A binder for cold shock-like protein CspD faced an awkward chemical problem: the site was a sheet of exposed aromatic side chains bordered by charged residues. A partner had to cover the rings while accommodating the polar groups around them.

Target sequence: MEVGIVKWFNNAKGFGFITSDSYEGDIFAHFSVIEGEGYRSLKMGQKVHFEFTHGDKGASAVRIVPITE

Starting nanobody (VHH): QVQLVESGGGLVQAGGSLRLSCAASGRTSNIISMGWYRQAPGKQRELVAAIWDFGIIDYGDFVKGRFTISRGNAKNTVYLQMNSLSVEDTAVYYCAAIVLYPSRDPSDPFEVEEYWGQGTQVTVSS

Predicted complex (target, then binder):
Amino acid sequence: MEVGIVKWFNNAKGFGFITSDSYEGDIFAHFSVIEGEGYRSLKMGQKVHFEFTHGDKGASAVRIVPITE
Amino acid sequence: QVQLVESGGGLVQAGGSLRLSCAASGRTSNIISMGWYRQAPGKQRELVAAIWDFGIIDYGDFVKGRFTISRGNAKNTVYLQMNSLSVEDTAVYYCAAIVLYPSRDPSDPFEVEEYWGQGTQVTVSS
Repeated sequence: MEVGIVKWFNNAKGFGFITSDSYEGDIFAHFSVIEGEGYRSLKMGQKVHFEFTHGDKGASAVRIVPITE
Repeated sequence: QVQLVESGGGLVQAGGSLRLSCAASGRTSNIISMGWYRQAPGKQRELVAAIWDFGIIDYGDFVKGRFTISRGNAKNTVYLQMNSLSVEDTAVYYCAAIVLYPSRDPSDPFEVEEYWGQGTQVTVSS
């Protein structure tokens, strides 16, 4: 699991981007890969644990675990 | 601007299959998602399936494995394969695209726009 920070997230459409020191570039974030009960939403500046994969258009998260400290 | 053209609708018997196609044209480089929504008489428009950049796919709960969304070789075309159709699937099916543009607002750096096709009728007879 990597640590990242939410760059931007549109809650109405359920997608956004994460940045991380472990990857040069933005990482696509879709609400369907967010773990947790209740909300499947993220906020700008929020810290997350995440896993990602590389695809044709760059990196995409395959698992996101919000950090709620 | 983005234009969406659907095709492949029609009349089919229950248990049958149809394949819908949607082609996008215009300023397609900023499309982040393409998909299908439907609206039956007296009901609200609801998500059928959407495919996002990076290969993430959403299905509406009612799909239950019966429909499959896919993207053509040219990234501006999506298909909806509909199997095991029932009378409840009768609706107008709309292609939709989500487009992402830069914003001037530093607290909300992107603008989201939606584009819709004219719709194609799918009618399932018992």

Numbering ran sequentially along each chain, without an antibody scheme. At the start, the binder's CDR1 and CDR2 loops lay over target Phe15, Phe28 and His30, while CDR3 covered target Trp8, Lys13, Phe15 and Phe17. All structures and outcomes here were computed predictions, and none was measured in a laboratory. Each step was made on the running best and compared with it.

## Step 1: p.Trp52Phe

For p.Trp52Phe, the model expected binding to fall. Trp52 in CDR2 had rested against target Phe15, Phe28 and His30 and hydrogen-bonded to the histidine. Phenylalanine offered a smaller ring with no donor, but the variant could not be placed reliably, leaving its contacts unknown. Trp52 stayed.

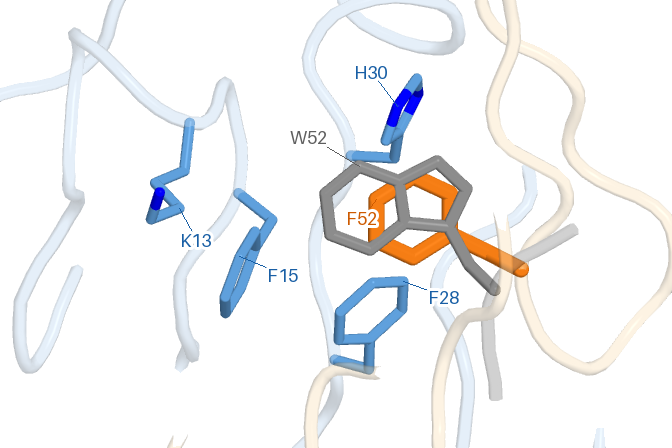
The p.Trp52Phe substitution, with the old side chain gray, the new one orange and target Phe15, Phe28 and His30 blue. Dashes in these pictures mark polar contacts in a single prediction; a bond that most other predictions lack is treated as absent in the text.

## Step 2: p.Asp53Thr + p.Ile56Asn

After p.Asp53Thr + p.Ile56Asn, predicted affinity was lower. In CDR2, Asp53 had formed a salt bridge with target Lys57, and Ile56 had touched target Phe28 and His30. No dependable complex emerged. Lost charge, lost hydrophobic surface or both could have mattered, and the pair was dropped.

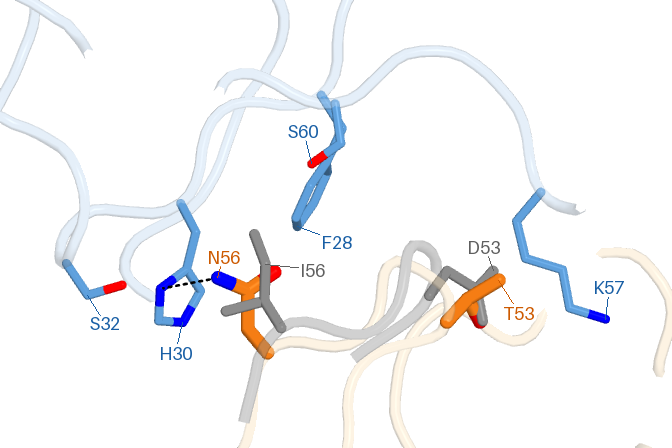
The p.Asp53Thr + p.Ile56Asn pair near target Phe28, His30 and Lys57.

## Step 3: p.Val112Pro

Variant p.Val112Pro had lower predicted affinity than the running best. Val112 in CDR3 had leaned on target Trp8 and Phe15. Proline may have distorted the loop by restricting its backbone, although the variant's position on the target was uncertain. Valine was retained.

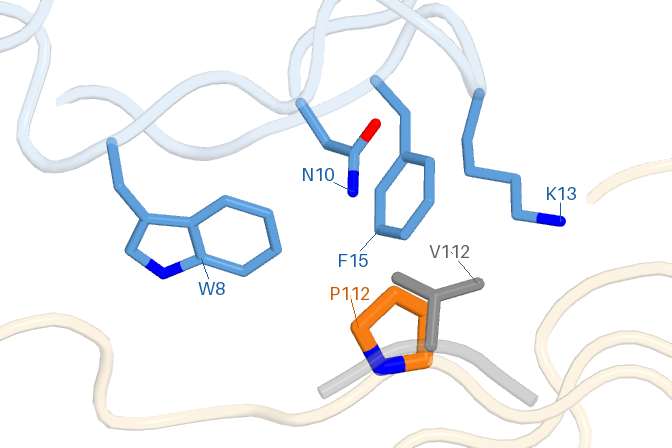
The p.Val112Pro substitution beside target Trp8 and Phe15.

## Step 4: p.Phe110Tyr

Introduced into the running best, p.Phe110Tyr produced a predicted gain in binding. This CDR3 ring still met target Trp8 and Phe17, and tyrosine added a hydrogen bond to target Asp26. Its hydroxyl apparently suited the boundary between aromatic and charged surface. The substitution was carried forward.

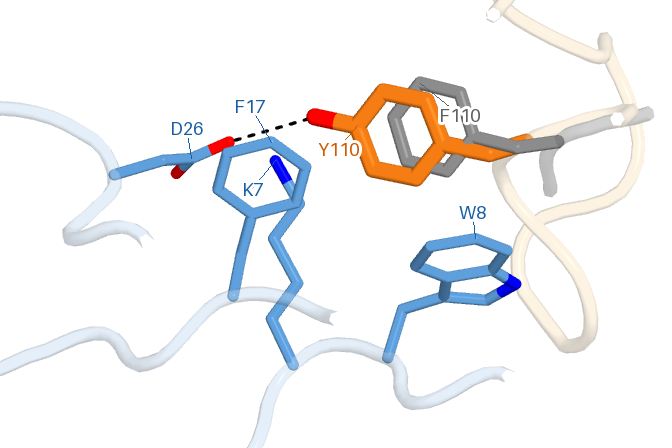
The p.Phe110Tyr substitution with target Trp8, Phe17 and Asp26.

## Step 5: p.Trp52Tyr + p.Tyr110Phe

By prediction, p.Trp52Tyr + p.Tyr110Phe likely made a looser binder. The pair removed the hydroxyl that reached target Asp26 and the indole that bonded to target His30. With no trustworthy structure, and with the previous gain undone at the same time, the effect of Tyr52 could not be separated. Neither substitution was kept.

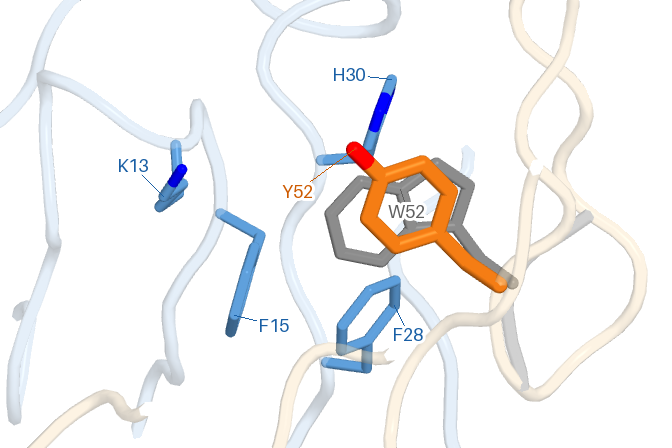
The p.Trp52Tyr substitution near target Phe15, Phe28 and His30.

## Step 6: p.Leu100Val

For p.Leu100Val, the model expected binding to rise. The shorter CDR3 side chain gave up target Trp8 but kept Phe15 and Phe17. Meanwhile, binder Pro109 gained contact with target Lys7 and Met44, and binder Tyr110 also reached Lys7. Less bulk may have let the loop settle more closely. This became the running best.

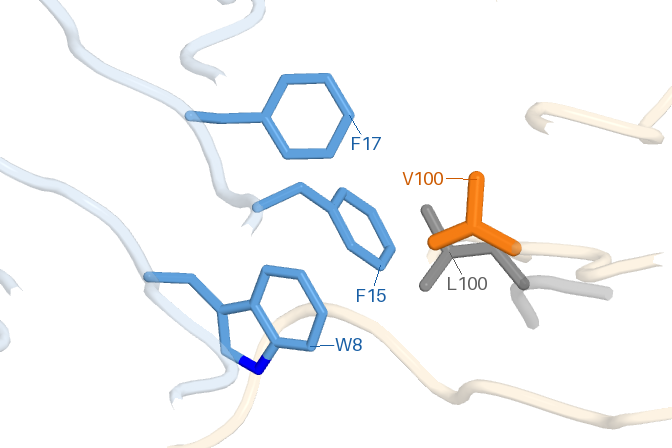
The p.Leu100Val substitution among target Trp8, Phe15 and Phe17.

## Step 7: p.Glu114Met

After p.Glu114Met, computed affinity was lower. Methionine at this CDR3 position still touched target Lys13, and binder Ile98 picked up contact with that lysine, but the salt bridge was gone. Nonpolar contact seemed a poor replacement for charge pairing, so Glu114 remained.

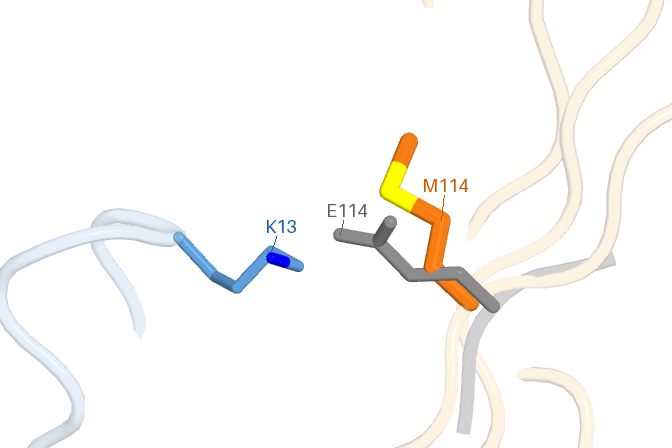
The p.Glu114Met substitution beside target Lys13.

## Step 8: p.Trp52Phe

Variant p.Trp52Phe, now made alongside Val100 and Tyr110, had lower predicted affinity than the running best. This time the contacts could be read: phenylalanine met target Phe15, Phe28 and His30 but lacked the hydrogen bond to His30. That suggested a role for the indole NH, perhaps along with the larger ring. Trp52 was kept.

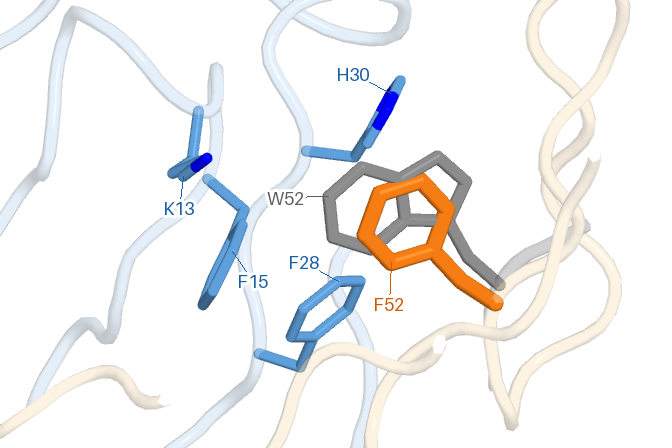
The p.Trp52Phe substitution with target Lys13, Phe15, Phe28 and His30.

## Step 9: p.Phe54Met

Introducing p.Phe54Met produced a loss in modelled binding. Phe54 in CDR2 had spanned target Phe28 and the stretch from Lys57 to Ser60. Methionine reached only Phe28 and Ser60, probably because a flexible chain covered less of this surface than a flat ring. It was set aside.

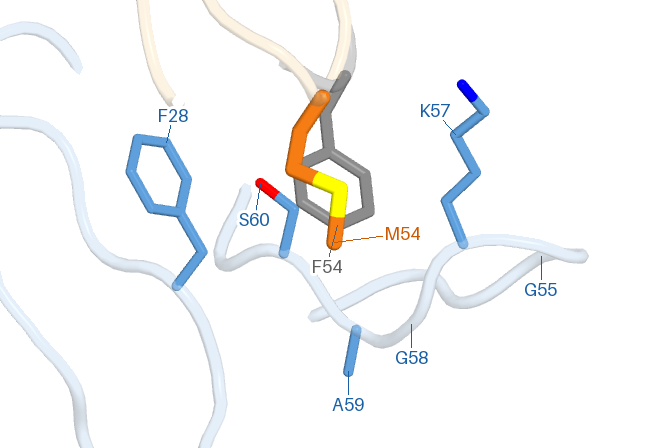
The p.Phe54Met substitution near target Phe28 and Lys57 through Ser60.

## Step 10: p.Phe54His

In the model, p.Phe54His likely loosened binding relative to the running best. Histidine retained target Phe28, Lys57 and Ser60 but lost Gly58 and Ala59. A smaller, more polar ring apparently filled the space less well, and Phe54 stayed.

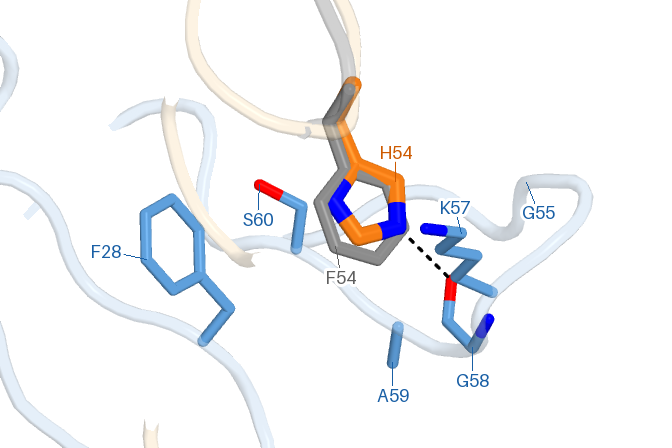
The p.Phe54His substitution beside target Phe28 and Lys57 through Ser60.

## Step 11: p.Ile56Asp

For p.Ile56Asp, the model expected binding to fall sharply. Isoleucine had covered target Phe28 and His30, and the variant found no convincing arrangement. Stripping water from a carboxylate to set it against those rings would plausibly have been costly. The substitution was discarded.

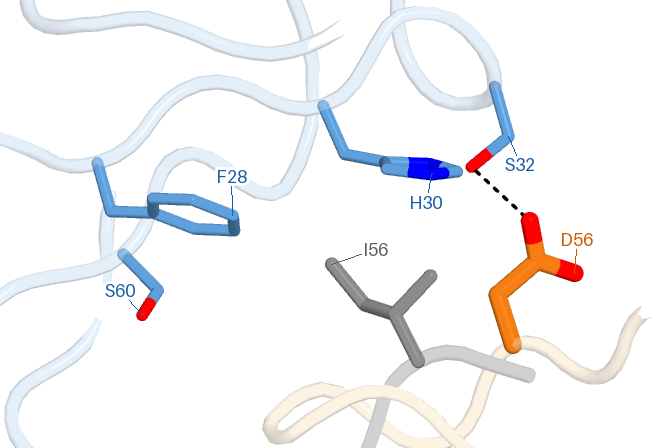
The p.Ile56Asp substitution near target Phe28 and His30.

## Step 12: p.Pro109Ala

After p.Pro109Ala, predicted affinity was lower. Alanine in CDR3 kept target Lys7 and Trp8 but no longer reached Met44. Binder Tyr110 lost its contact with Lys7 while gaining a backbone hydrogen bond to Trp8. That bond seemingly did not repay the loss of proline's packing or rigidity, and Pro109 remained.

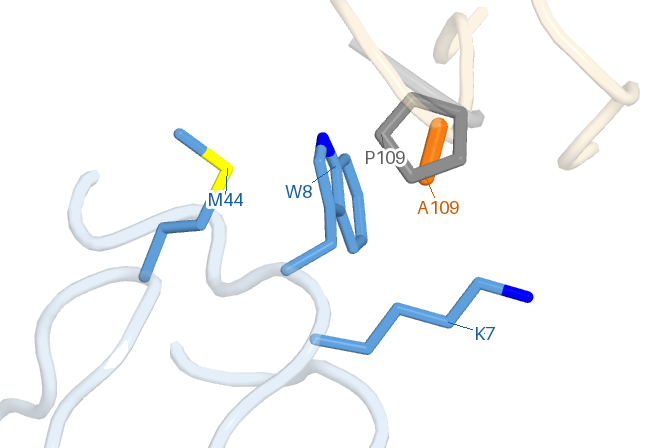
The p.Pro109Ala substitution with target Lys7, Trp8 and Met44.

## Step 13: p.Phe54Tyr + p.Asp58Ile

Variant p.Phe54Tyr + p.Asp58Ile was similar to the running best in predicted affinity. In CDR2, Tyr54 lost target Ala59 but hydrogen-bonded to the backbone of target Lys57. Ile58 touched target His30, giving up aspartate's hydrogen bond to it and the contact with target Phe31. Binder Val112 also lost target Lys13. The substitutions may have offset each other or each mattered little, and neither was adopted.

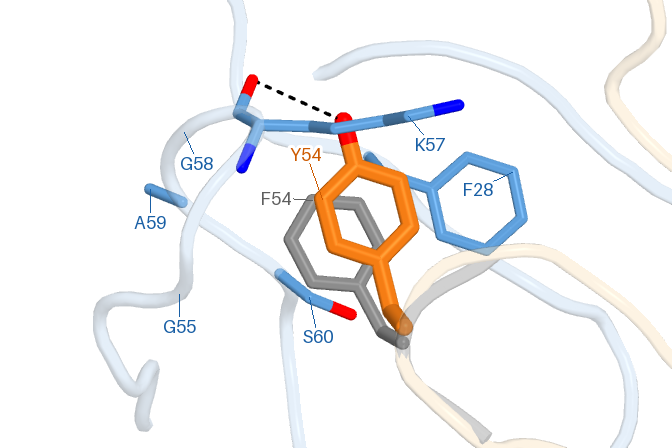
The p.Phe54Tyr substitution near target Phe28 and Lys57 through Ser60.

## Step 14: p.Ile56Pro

Placed in the running best, p.Ile56Pro produced a predicted loss in binding. Proline kept target His30 but missed Phe28, and binder Val112 parted from target Lys13. Hydrophobic character alone appeared insufficient without isoleucine's reach or backbone freedom. Ile56 was retained.

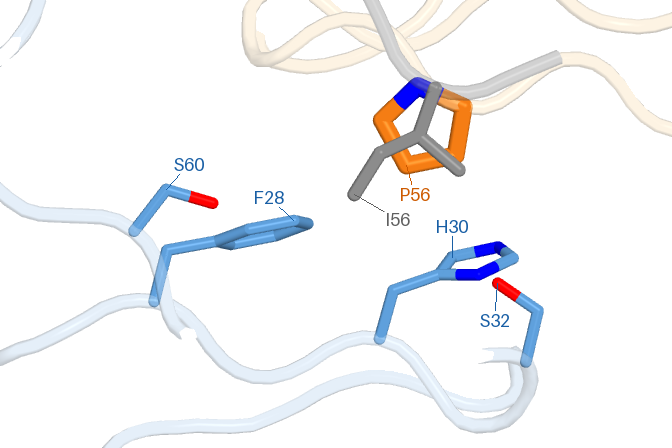
The p.Ile56Pro substitution beside target Phe28 and His30.

## Step 15: p.Val100Trp

By prediction, p.Val100Trp likely made a far looser binder. Valine had sat against target Phe15 and Phe17, whereas tryptophan made no consistent contact with the target. The indole was probably too large for the space, in keeping with the earlier preference for valine over leucine. Val100 stayed.

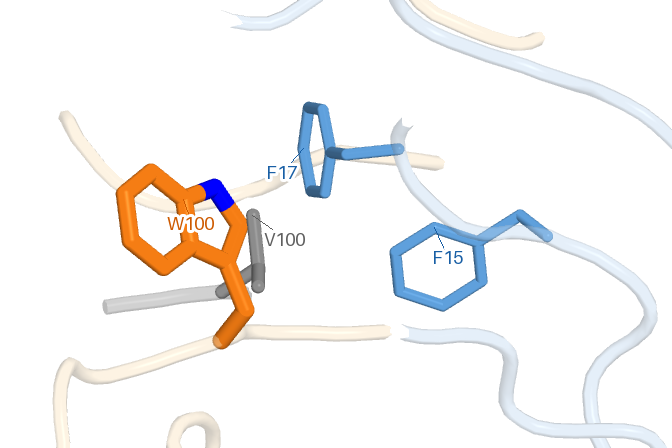
The p.Val100Trp substitution with target Phe15 and Phe17.

## Step 16: p.Asp58Glu + p.Glu114Asp

For p.Asp58Glu + p.Glu114Asp, the model expected binding to rise. The longer Glu58 traded a hydrogen bond to target His30 for packing against it, while still touching Phe31. The shorter Asp114 kept the salt bridge to target Lys13 but no longer lay along it. These contacts did not clearly explain the gain, and neither substitution was tested alone. Both were carried forward.

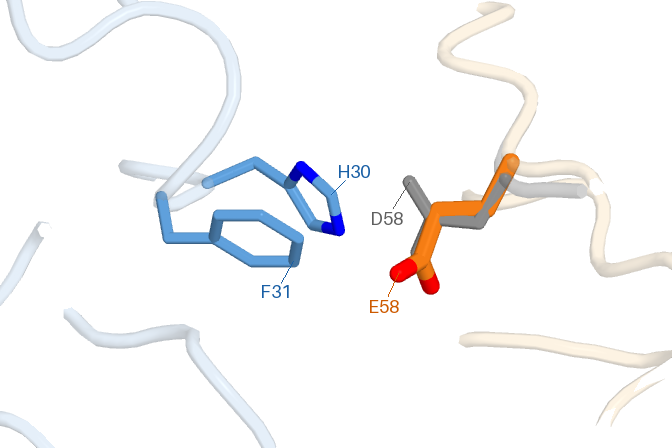
The p.Asp58Glu substitution beside target His30 and Phe31.

## Step 17: p.Tyr110Val + p.Asp114Gln

After p.Tyr110Val + p.Asp114Gln, computed affinity was much lower. The pair removed the ring that met target Lys7, Trp8 and Phe17, the hydroxyl bonded to target Asp26, and the charge paired with target Lys13. No reliable complex was obtained, and the loss could not be divided between the substitutions. Both were rejected.

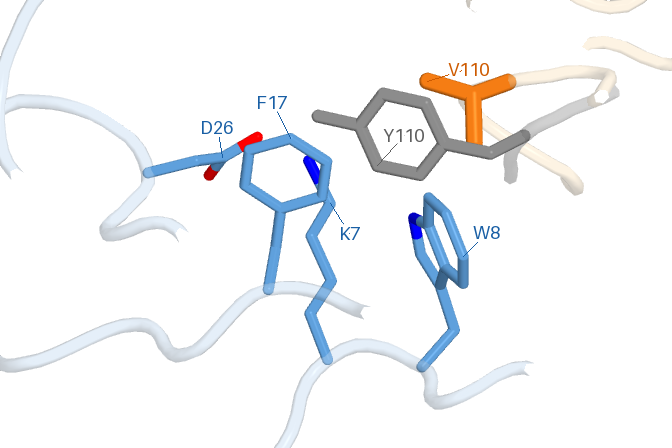
The p.Tyr110Val substitution near target Lys7, Trp8, Phe17 and Asp26.

## Step 18: p.Ile32Pro

Variant p.Ile32Pro had lower predicted affinity than the running best. Ile32 in CDR1 had bridged target Phe15 and Phe28, whereas proline touched only Phe15. The salt bridge from binder Asp53 to target Lys57 also disappeared, suggesting that the disturbance spread to CDR2. Ile32 was kept.

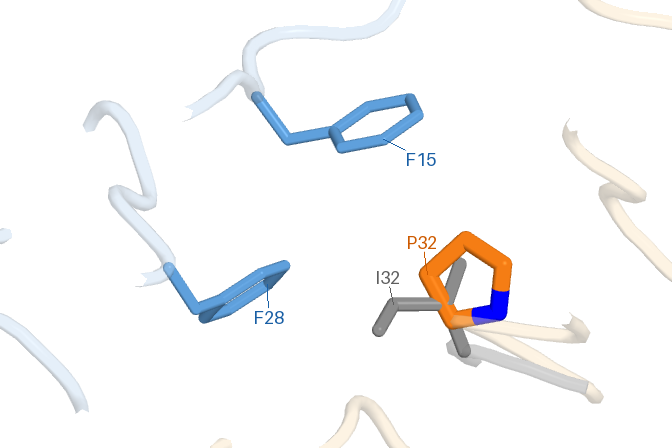
The p.Ile32Pro substitution with target Phe15 and Phe28.

## The overall best and the target's preferences

The overall best came from step 16 and carried p.Asp58Glu + p.Leu100Val + p.Phe110Tyr + p.Glu114Asp. Its predicted binding was far better than that of the start, although confidence in the modelled interface was only moderate.

Final sequence: QVQLVESGGGLVQAGGSLRLSCAASGRTSNIISMGWYRQAPGKQRELVAAIWDFGIIEYGDFVKGRFTISRGNAKNTVYLQMNSLSVEDTAVYYCAAIVVYPSRDPSDPYEVEDYWGQGTQVTVSS

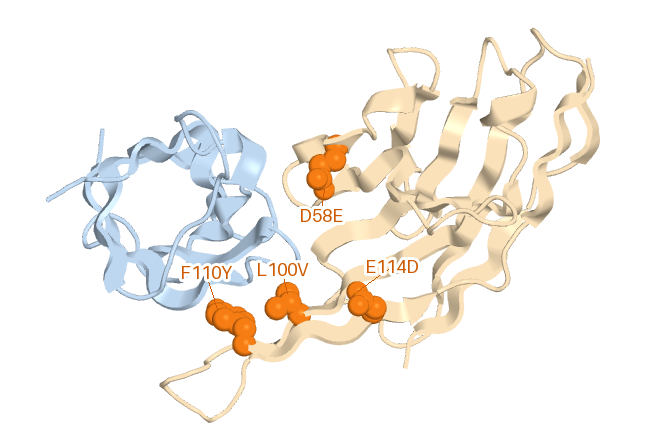
The whole final complex, with the target pale blue, the binder pale orange and side chains that differ from the start as orange spheres.

The predictions favored a binder that covered the target's rings with side chains of well-matched size. Around target Phe15, Phe28 and His30, that meant branched aliphatic residues at binder positions 32 and 56, tryptophan with its hydrogen bond at 52, and a six-membered aromatic ring at 54. Across target Trp8, Phe15 and Phe17, they favored compact valines at binder positions 100 and 112, proline at 109, and a tyrosine at 110 able to reach target Asp26.

At the rim, the preferred design paired binder Asp53 and Asp114 with target Lys57 and Lys13, respectively, and framework Lys75 with target Asp56. Binder Glu58 was favored together with Asp114, with no evidence for either alone. The predictions argued against bulk at binder position 100, a carboxylate at 56, proline at 32, 56 or 112, smaller rings at 52 or 54, and removal of the negative charge at 114.